Designing a minibinder for an Acinetobacter DUF1330 protein

The starting design is an 88-residue helical minibinder that rests its second and third helices, and the loop after them, against a DUF1330 domain-containing protein from Acinetobacter. All structures and effects on binding described here are computed, not measured.

Target sequence: MSAYIILIRKELKNKDEMKTYTTLARQASQGFNAEPIVFYGQSIALENIESDGVAIIKFSSMQEAQDWYRSDAYQQAKKHRDLAGEYIVILTEGLS

Starting design: SVEEIKALEEKALAIIEAFEKGELTGDELWDRIFDLQEEFPSVFNEFAIYMYKAGGDIIPFASDDPEELLRELKIMVEFMRRKRKELQ

Predicted complex (target, then binder):
Amino acid sequence: MSAYIILIRKELKNKDEMKTYTTLARQASQGFNAEPIVFYGQSIALENIESDGVAIIKFSSMQEAQDWYRSDAYQQAKKHRDLAGEYIVILTEGLS
Amino acid sequence: SVEEIKALEEKALAIIEAFEKGELTGDELWDRIFDLQEEFPSVFNEFAIYMYKAGGDIIPFASDDPEELLRELKIMVEFMRRKRKELQ
């Protein structure tokens, strides 16, 4: 079963922290089958949310996506993401 | 659109020139690229997928080395020139 991480950026708060997160997140993705399906293209918040961007990353399985999220490298990157902006992040099963 | 792609190309070339003249720091280069992404999200979205399929990393413009940022920006200019030909 493929899996998808959906990152909804509700608000960017700190560009310097975003720069650091970007560098560390790219490094943390190495060794995983992380494929960008959507990467902050034009997006429109139609109901009940503010959003300035959306990324959708495909993984080969729910387990791989969880391993990535829980990895030391990604959790270190996430400390900077938490300072850079407000996000909603969802992991969901896709179609096999 | 062709007009949007041409506008982005012109702005990217201006940033490249400013950096090569020594008018921008590496942090300012990153800031200018990030501002372009906010202005032209559709093209950057396509470029991110293009870079991944070309054997690149999932996140473009993620290097802390300014020369790597510049190299990727030049790749994006060539990507936009190719895309413009495909639309004509």

Target residues are always marked as such; all others belong to the binder. On helix 2, Trp30 and Phe34 lie against target Lys15 and Met18, while Asp27 and Asp35 pair with target Lys19 and Lys15. Helix 3 follows a target strand, with Asn45 hydrogen bonding to the backbone of target Phe39. In the loop, Ile58 meets target Pro36, and Ile59 sits between target Ala25, Arg26 and Phe39. Asp57 and Glu72 both form salt bridges with target Arg26.

1. Problem: What does M51Y, on helix 3, do to the starting design? Solution: Predicted affinity increases, and this candidate becomes the working design. Met51 has no lasting contact, and Tyr51 only grazes target Arg26. Nearby, Tyr52 gains a hydrogen bond to the backbone of target Ala34 and Asp57 gains one to target Gln30, although Pro60 leaves target Phe39. The benefit may therefore be indirect.

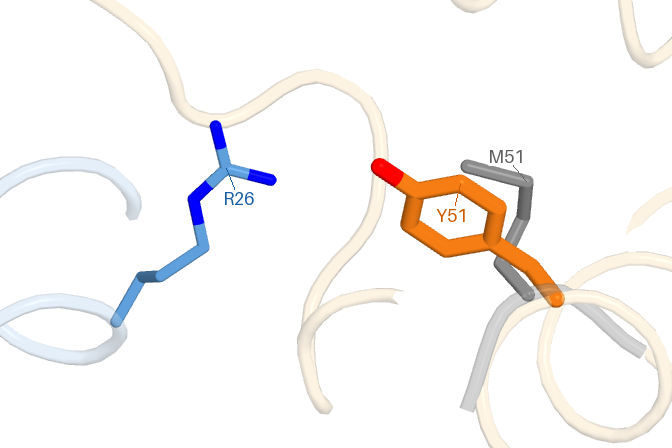
M51Y beside target Arg26, with the old side chain gray, the new one orange and target residues blue. Throughout, dashed lines are the polar contacts of just the one model drawn; the description keeps to bonds found in a majority of the models.

2. Problem: How does the loop respond to I59Y? Solution: Predicted affinity is essentially unchanged, so the working design keeps Ile59. Tyrosine touches the same target residues, Ala25, Arg26 and Phe39, and keeps the backbone hydrogen bond to that arginine. The larger ring finds no new partner, and Tyr52 loses its bond to target Ala34.

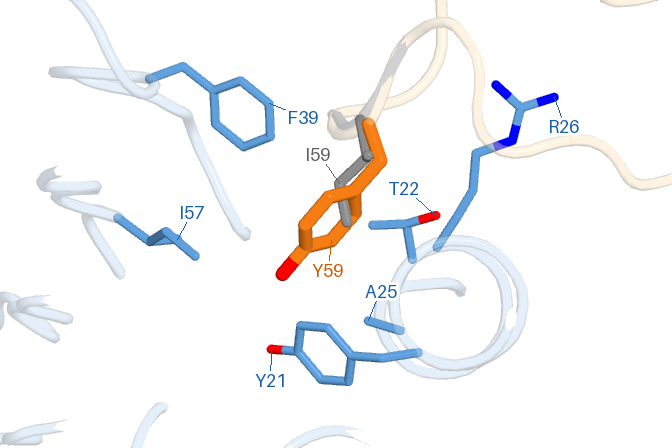
I59Y among target Ala25, Arg26 and Phe39.

3. Problem: What about E38K+V43L+I58L+I59Y? Solution: The modelled interaction gets stronger, and all four mutations enter the working design. Lys38 on helix 2 forms a salt bridge with target Asp52, despite the like charge of target Arg9 nearby. Leu58 trades target Ala34 and Ile57 for target Ser29 and Phe39, and Tyr59 now also reaches target Tyr21 and Thr22. Gln37 gains a hydrogen bond to the backbone of target Tyr40, while Leu43 stays off the interface. Leucine may help the neighbouring ring settle, but no single mutation can take the credit.

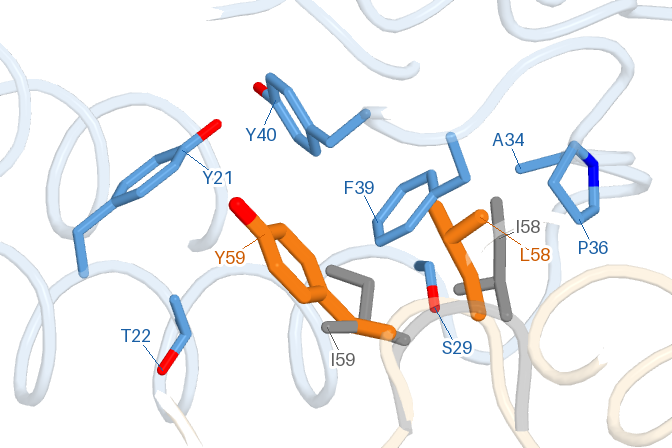
I59Y and I58L with target Tyr21, Thr22, Ser29, Pro36 and Phe39.

4. Problem: Does Q37L, on helix 2, make a difference? Solution: The candidate is about level by the score, and Gln37 stays. Leucine cannot hydrogen bond to the backbone of target Tyr40, but Phe44 now leans on target Phe39 and Tyr40, which may offset the loss.

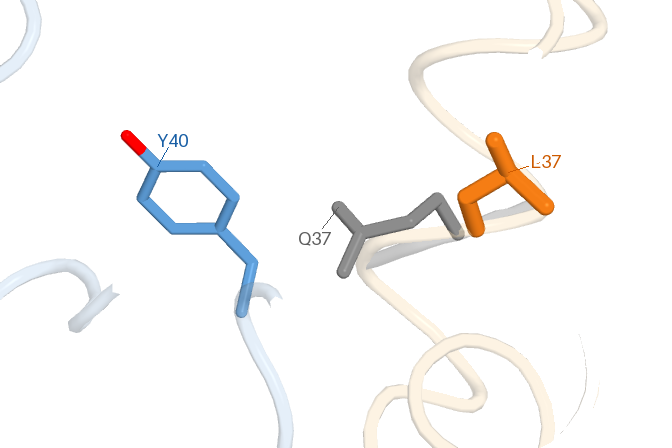
Q37L next to target Tyr40.

5. Problem: What follows from D57N+Y59F in the loop? Solution: Predicted affinity decreases, and neither mutation is kept. Neutral Asn57 still bonds to target Gln30 but gives up the salt bridge with target Arg26. Phe59 no longer reaches target Tyr21 and Thr22. Either loss could be responsible.

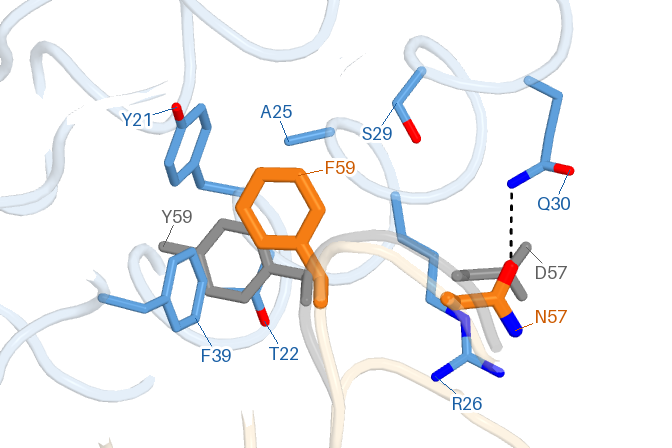
Y59F and D57N with target Tyr21, Thr22, Arg26 and Gln30.

6. Problem: How does Y52F+K53Y+L58P+Y59R fare across helix 3 and the loop? Solution: It is far inferior by the score and is dropped. Tyr53 gains a hydrogen bond to target Glu35, but Phe52 loses target Ala34, and Pro58 makes only glancing contact where leucine fitted against target Ser29, Pro36 and Phe39. Arg59 keeps much of the old contact while placing a positive charge beside target Arg26. Thinner packing and repulsion are both plausible causes.

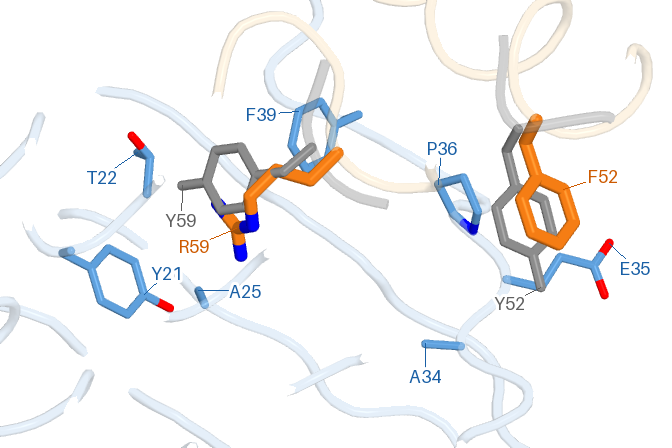
Y59R and Y52F with target Thr22, Ala34, Glu35, Pro36 and Phe39.

7. Problem: What happens with Y59N alone? Solution: The modelled interaction gets weaker, so Tyr59 remains. Asparagine preserves the backbone bond to target Arg26 and still touches target Phe39, but loses the packing against target Tyr21, Thr22, Ala25 and Arg26. A short polar side chain seems unable to cover this face of the target helix.

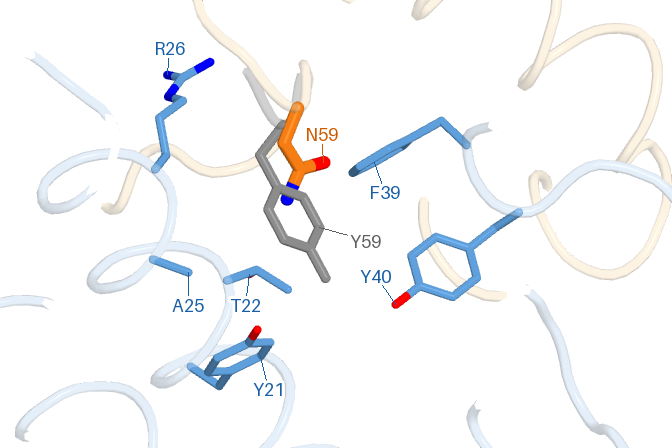
Y59N among target Tyr21, Thr22, Ala25, Arg26 and Phe39.

8. Problem: Suppose helix 2 and the loop each receive a tyrosine, as D27Y+A62Y? Solution: Predicted affinity decreases sharply, and the working design stands. Tyr27 exchanges the salt bridge with target Lys19 for packing and a hydrogen bond to target Asp16. Tyr62 reaches target Phe39 but loses alanine's backbone bond to target Thr23, and Leu58 comes away from target Ser29 and Phe39. The ring may crowd the loop, though its effect cannot be separated from that of the lost charge.

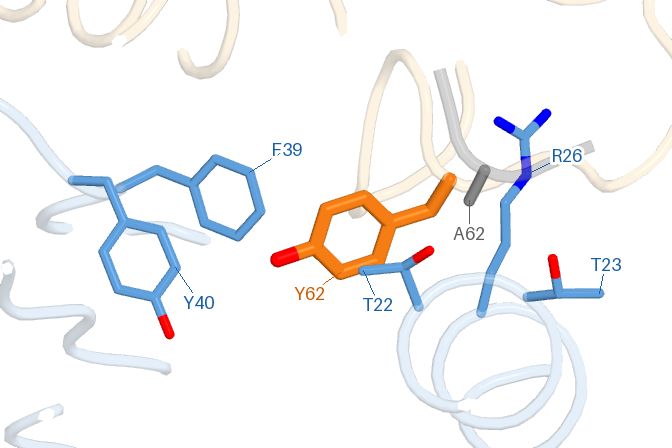
A62Y with target Thr22, Thr23, Arg26 and Phe39.

9. Problem: Where does D27T+N45Q+Y59E+A62Q lead? Solution: To a much weaker modelled interaction, so nothing is carried forward. The binder cannot be placed reliably, leaving no new contacts to interpret. The mutations remove the charge facing target Lys19, replace the ring at 59 with an acid, and lengthen residues 45 and 62, so several anchors may be disturbed together.

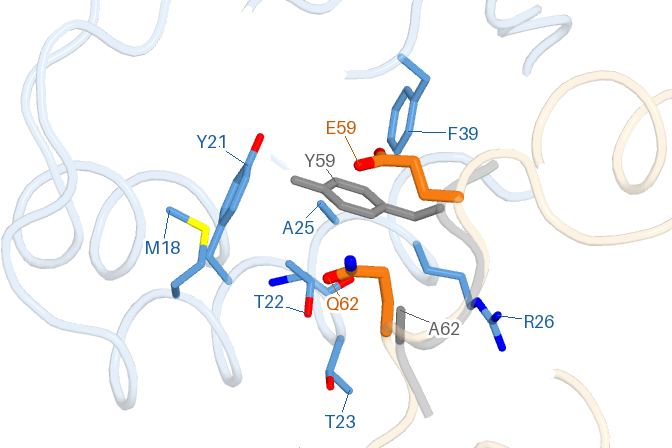
Y59E and A62Q, overlaid on the working design's pose, with target Thr22, Thr23, Arg26 and Phe39.

10. Problem: What is the effect of Y51D+Y52L+Y59G+A62D? Solution: By the score this candidate is greatly inferior, and it is set aside. Its position on the target is too uncertain for contacts to explain the result. Three tyrosines disappear from helix 3 and the loop, including those against target Pro36 and Phe39, and glycine may also loosen the loop.

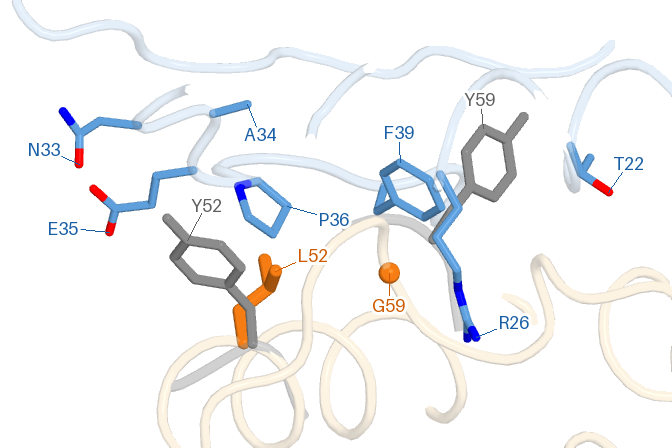
Y59G and Y52L, overlaid on the working design's pose, with target Arg26, Glu35, Pro36 and Phe39.

11. Problem: How do helices 2 and 3 take D31W+F34E+Q37E+A48I? Solution: The modelled interaction gets far weaker, and the set is discarded. Trp31 adds packing against target Lys15 and Lys19, and Ile48 extends to target Pro36. However, Glu34 abandons phenylalanine's contacts with target Leu12, Lys15 and Met18, Glu37 lacks the bond to target Tyr40, and the salt bridges of Asp35 and Lys38 vanish. An acid probably suits the greasy patch under position 34 poorly, though that mutation is not isolated.

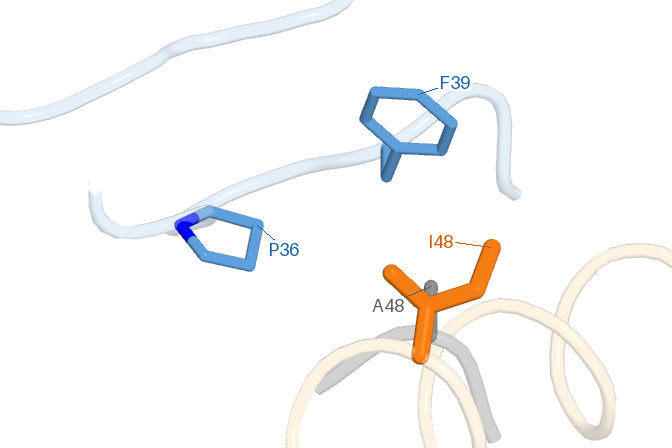
A48I beside target Pro36 and Phe39.

12. Problem: What should we expect of Q37L+N45Q+Y52T+L58D? Solution: Predicted affinity decreases steeply, leaving the working design as it is. Gln45 keeps asparagine's contacts, whereas Leu37 loses its hydrogen bond and Thr52 holds only target Pro36. Asp58 leaves target Ser29, Pro36 and Phe39 to pair with target Arg26 and Gln30. These new polar contacts apparently do not repay the lost packing.

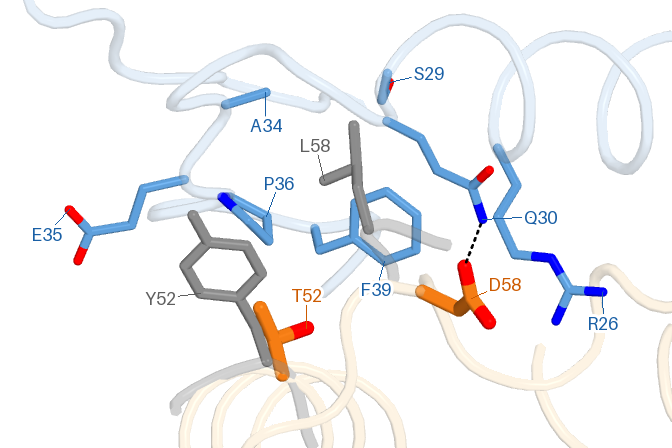
L58D and Y52T with target Arg26, Gln30, Pro36 and Phe39.

13. Problem: What does W30F+D31E+P60A+A62F do to helix 2 and the loop? Solution: The result is far inferior by the score and is not adopted. Glu31 gains a salt bridge with target Lys15, but Phe30 loses that lysine and Ala60 loses target Phe39. Phe62 reaches target Met18 and Phe39 without the backbone bond to target Thr23. The binder shifts, pulling Asn45 and Ala48 off target Phe39. As in candidate 8, bulk at 62 is a suspect.

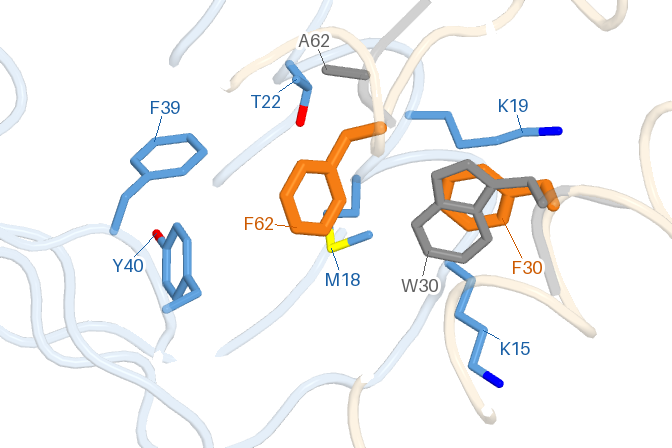
A62F and W30F, with the earlier binder overlaid on the new pose, near target Lys15, Met18, Thr22 and Phe39.

14. Problem: What does Y59F do by itself? Solution: Predicted affinity decreases, and tyrosine is retained. Without the hydroxyl, the ring loses target Tyr21 and Thr22, and Leu58 moves from target Phe39 toward target Ala34 and Ile57. The hydroxyl may help seat this version of the loop. Candidate 5 therefore tells us little about Asp57, since Y59F alone could account for its outcome.

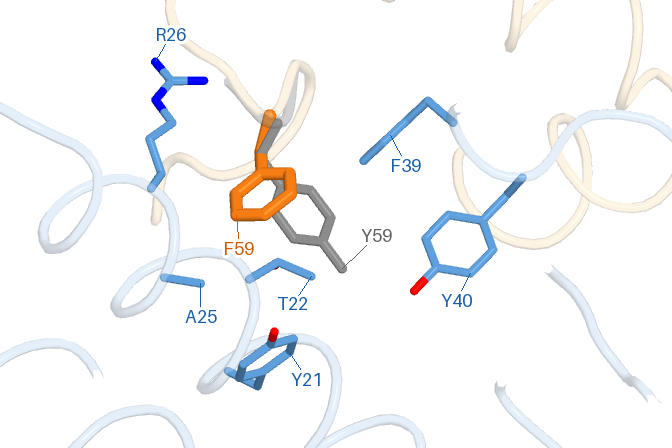
Y59F among target Tyr21, Thr22, Arg26 and Phe39.

15. Problem: How does E72I, on helix 4, compare? Solution: The modelled interaction gets weaker, so Glu72 stays. Isoleucine loses the salt bridge with target Arg26 and finds no replacement, while the backbone bond from Ala62 switches from target Thr23 to that arginine. The glutamate probably helps position the arginine against the loop.

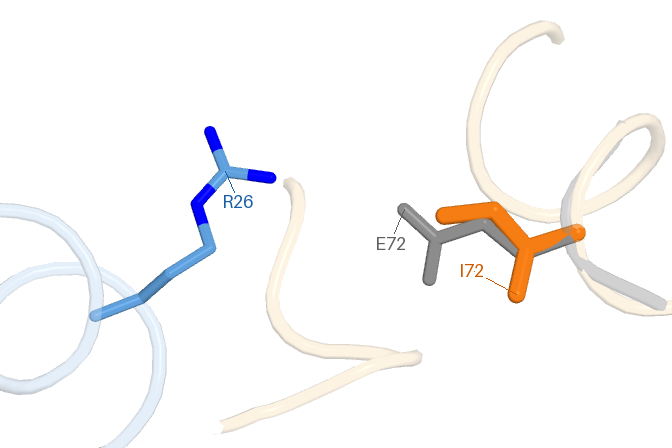
E72I near target Arg26.

16. Problem: What comes of N45Q+I75E, on helices 3 and 4? Solution: This candidate is superior by the score and becomes the working design. Gln45 keeps the hydrogen bond to the backbone of target Phe39 and now packs against that residue too, while Leu58 gains target Ile57. Glu75 makes no persistent contact. The longer amide offers the more visible explanation, but an indirect contribution from Glu75 remains possible.

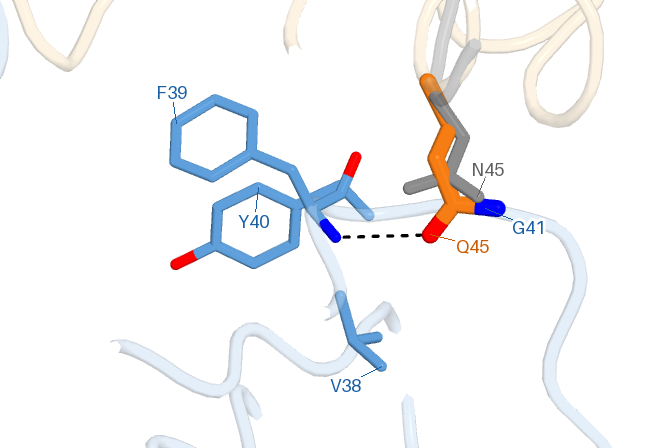
N45Q along target Val38, Phe39, Tyr40 and Gly41.

17. Problem: What does L58P+Y59I do in the loop? Solution: Predicted affinity decreases, and neither mutation is kept. Ile59 matches the contacts Tyr59 makes in this working design, with target Ala25, Arg26 and Phe39. Pro58 retains only target Pro36, giving up target Ser29, Ala34, Phe39 and Ile57. That points to proline as the likelier cause, without proving it.

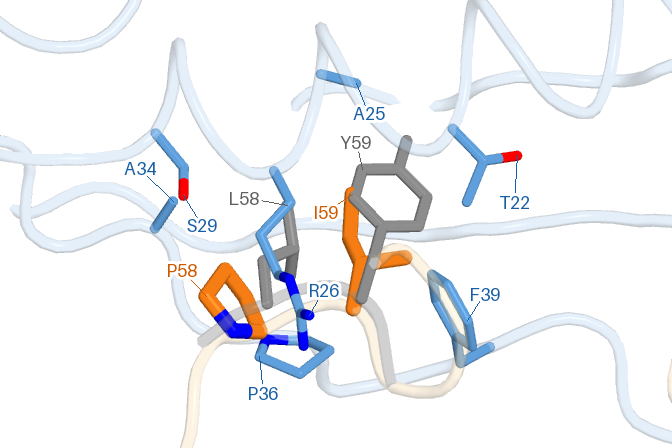
Y59I and L58P with target Ala25, Arg26, Ser29, Pro36 and Phe39.

The best design overall is candidate 16, which carries E38K+V43L+N45Q+M51Y+I58L+I59Y+I75E. Its predicted affinity is far above that of the start, and its interface is modelled with confidence, with Tyr51 now hydrogen bonding to target Arg26.

Final design: SVEEIKALEEKALAIIEAFEKGELTGDELWDRIFDLQKEFPSLFQEFAIYYYKAGGDLYPFASDDPEELLRELKEMVEFMRRKRKELQ

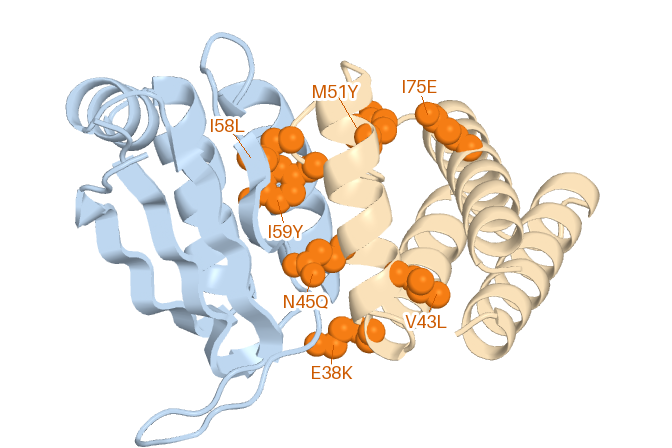
The whole final complex, with the target pale blue, the binder pale orange and side chains that differ from the start as orange spheres.

What, then, does this target want? The predictions favor hydrophobic cover around target Pro36 and Phe39, supplied by Ala48, Tyr52, Leu58 and Tyr59. At 59, tyrosine only ties with isoleucine early on, but it outperforms phenylalanine and asparagine in the later setting. Trp30 and Phe34 provide a second aromatic patch over target Lys15 and Met18.

Around this packing, the favored design matches polar groups. Gln45 bonds to the target's strand backbone, Glu72 and Asp57 engage target Arg26, Asp27 and Asp35 face the target's lysines, and Lys38 meets target Asp52. Of those charges, only Glu72 is tested alone, while the hydrogen bond from Gln37 appears dispensable.

The predictions argue against removing the acid at 72. With less certainty, because these mutations come in groups, they also disfavor proline or aspartate at 58, an acid at 34, and bulky replacements for Ala62, whose small size seems to let the loop's backbone lie against the target helix.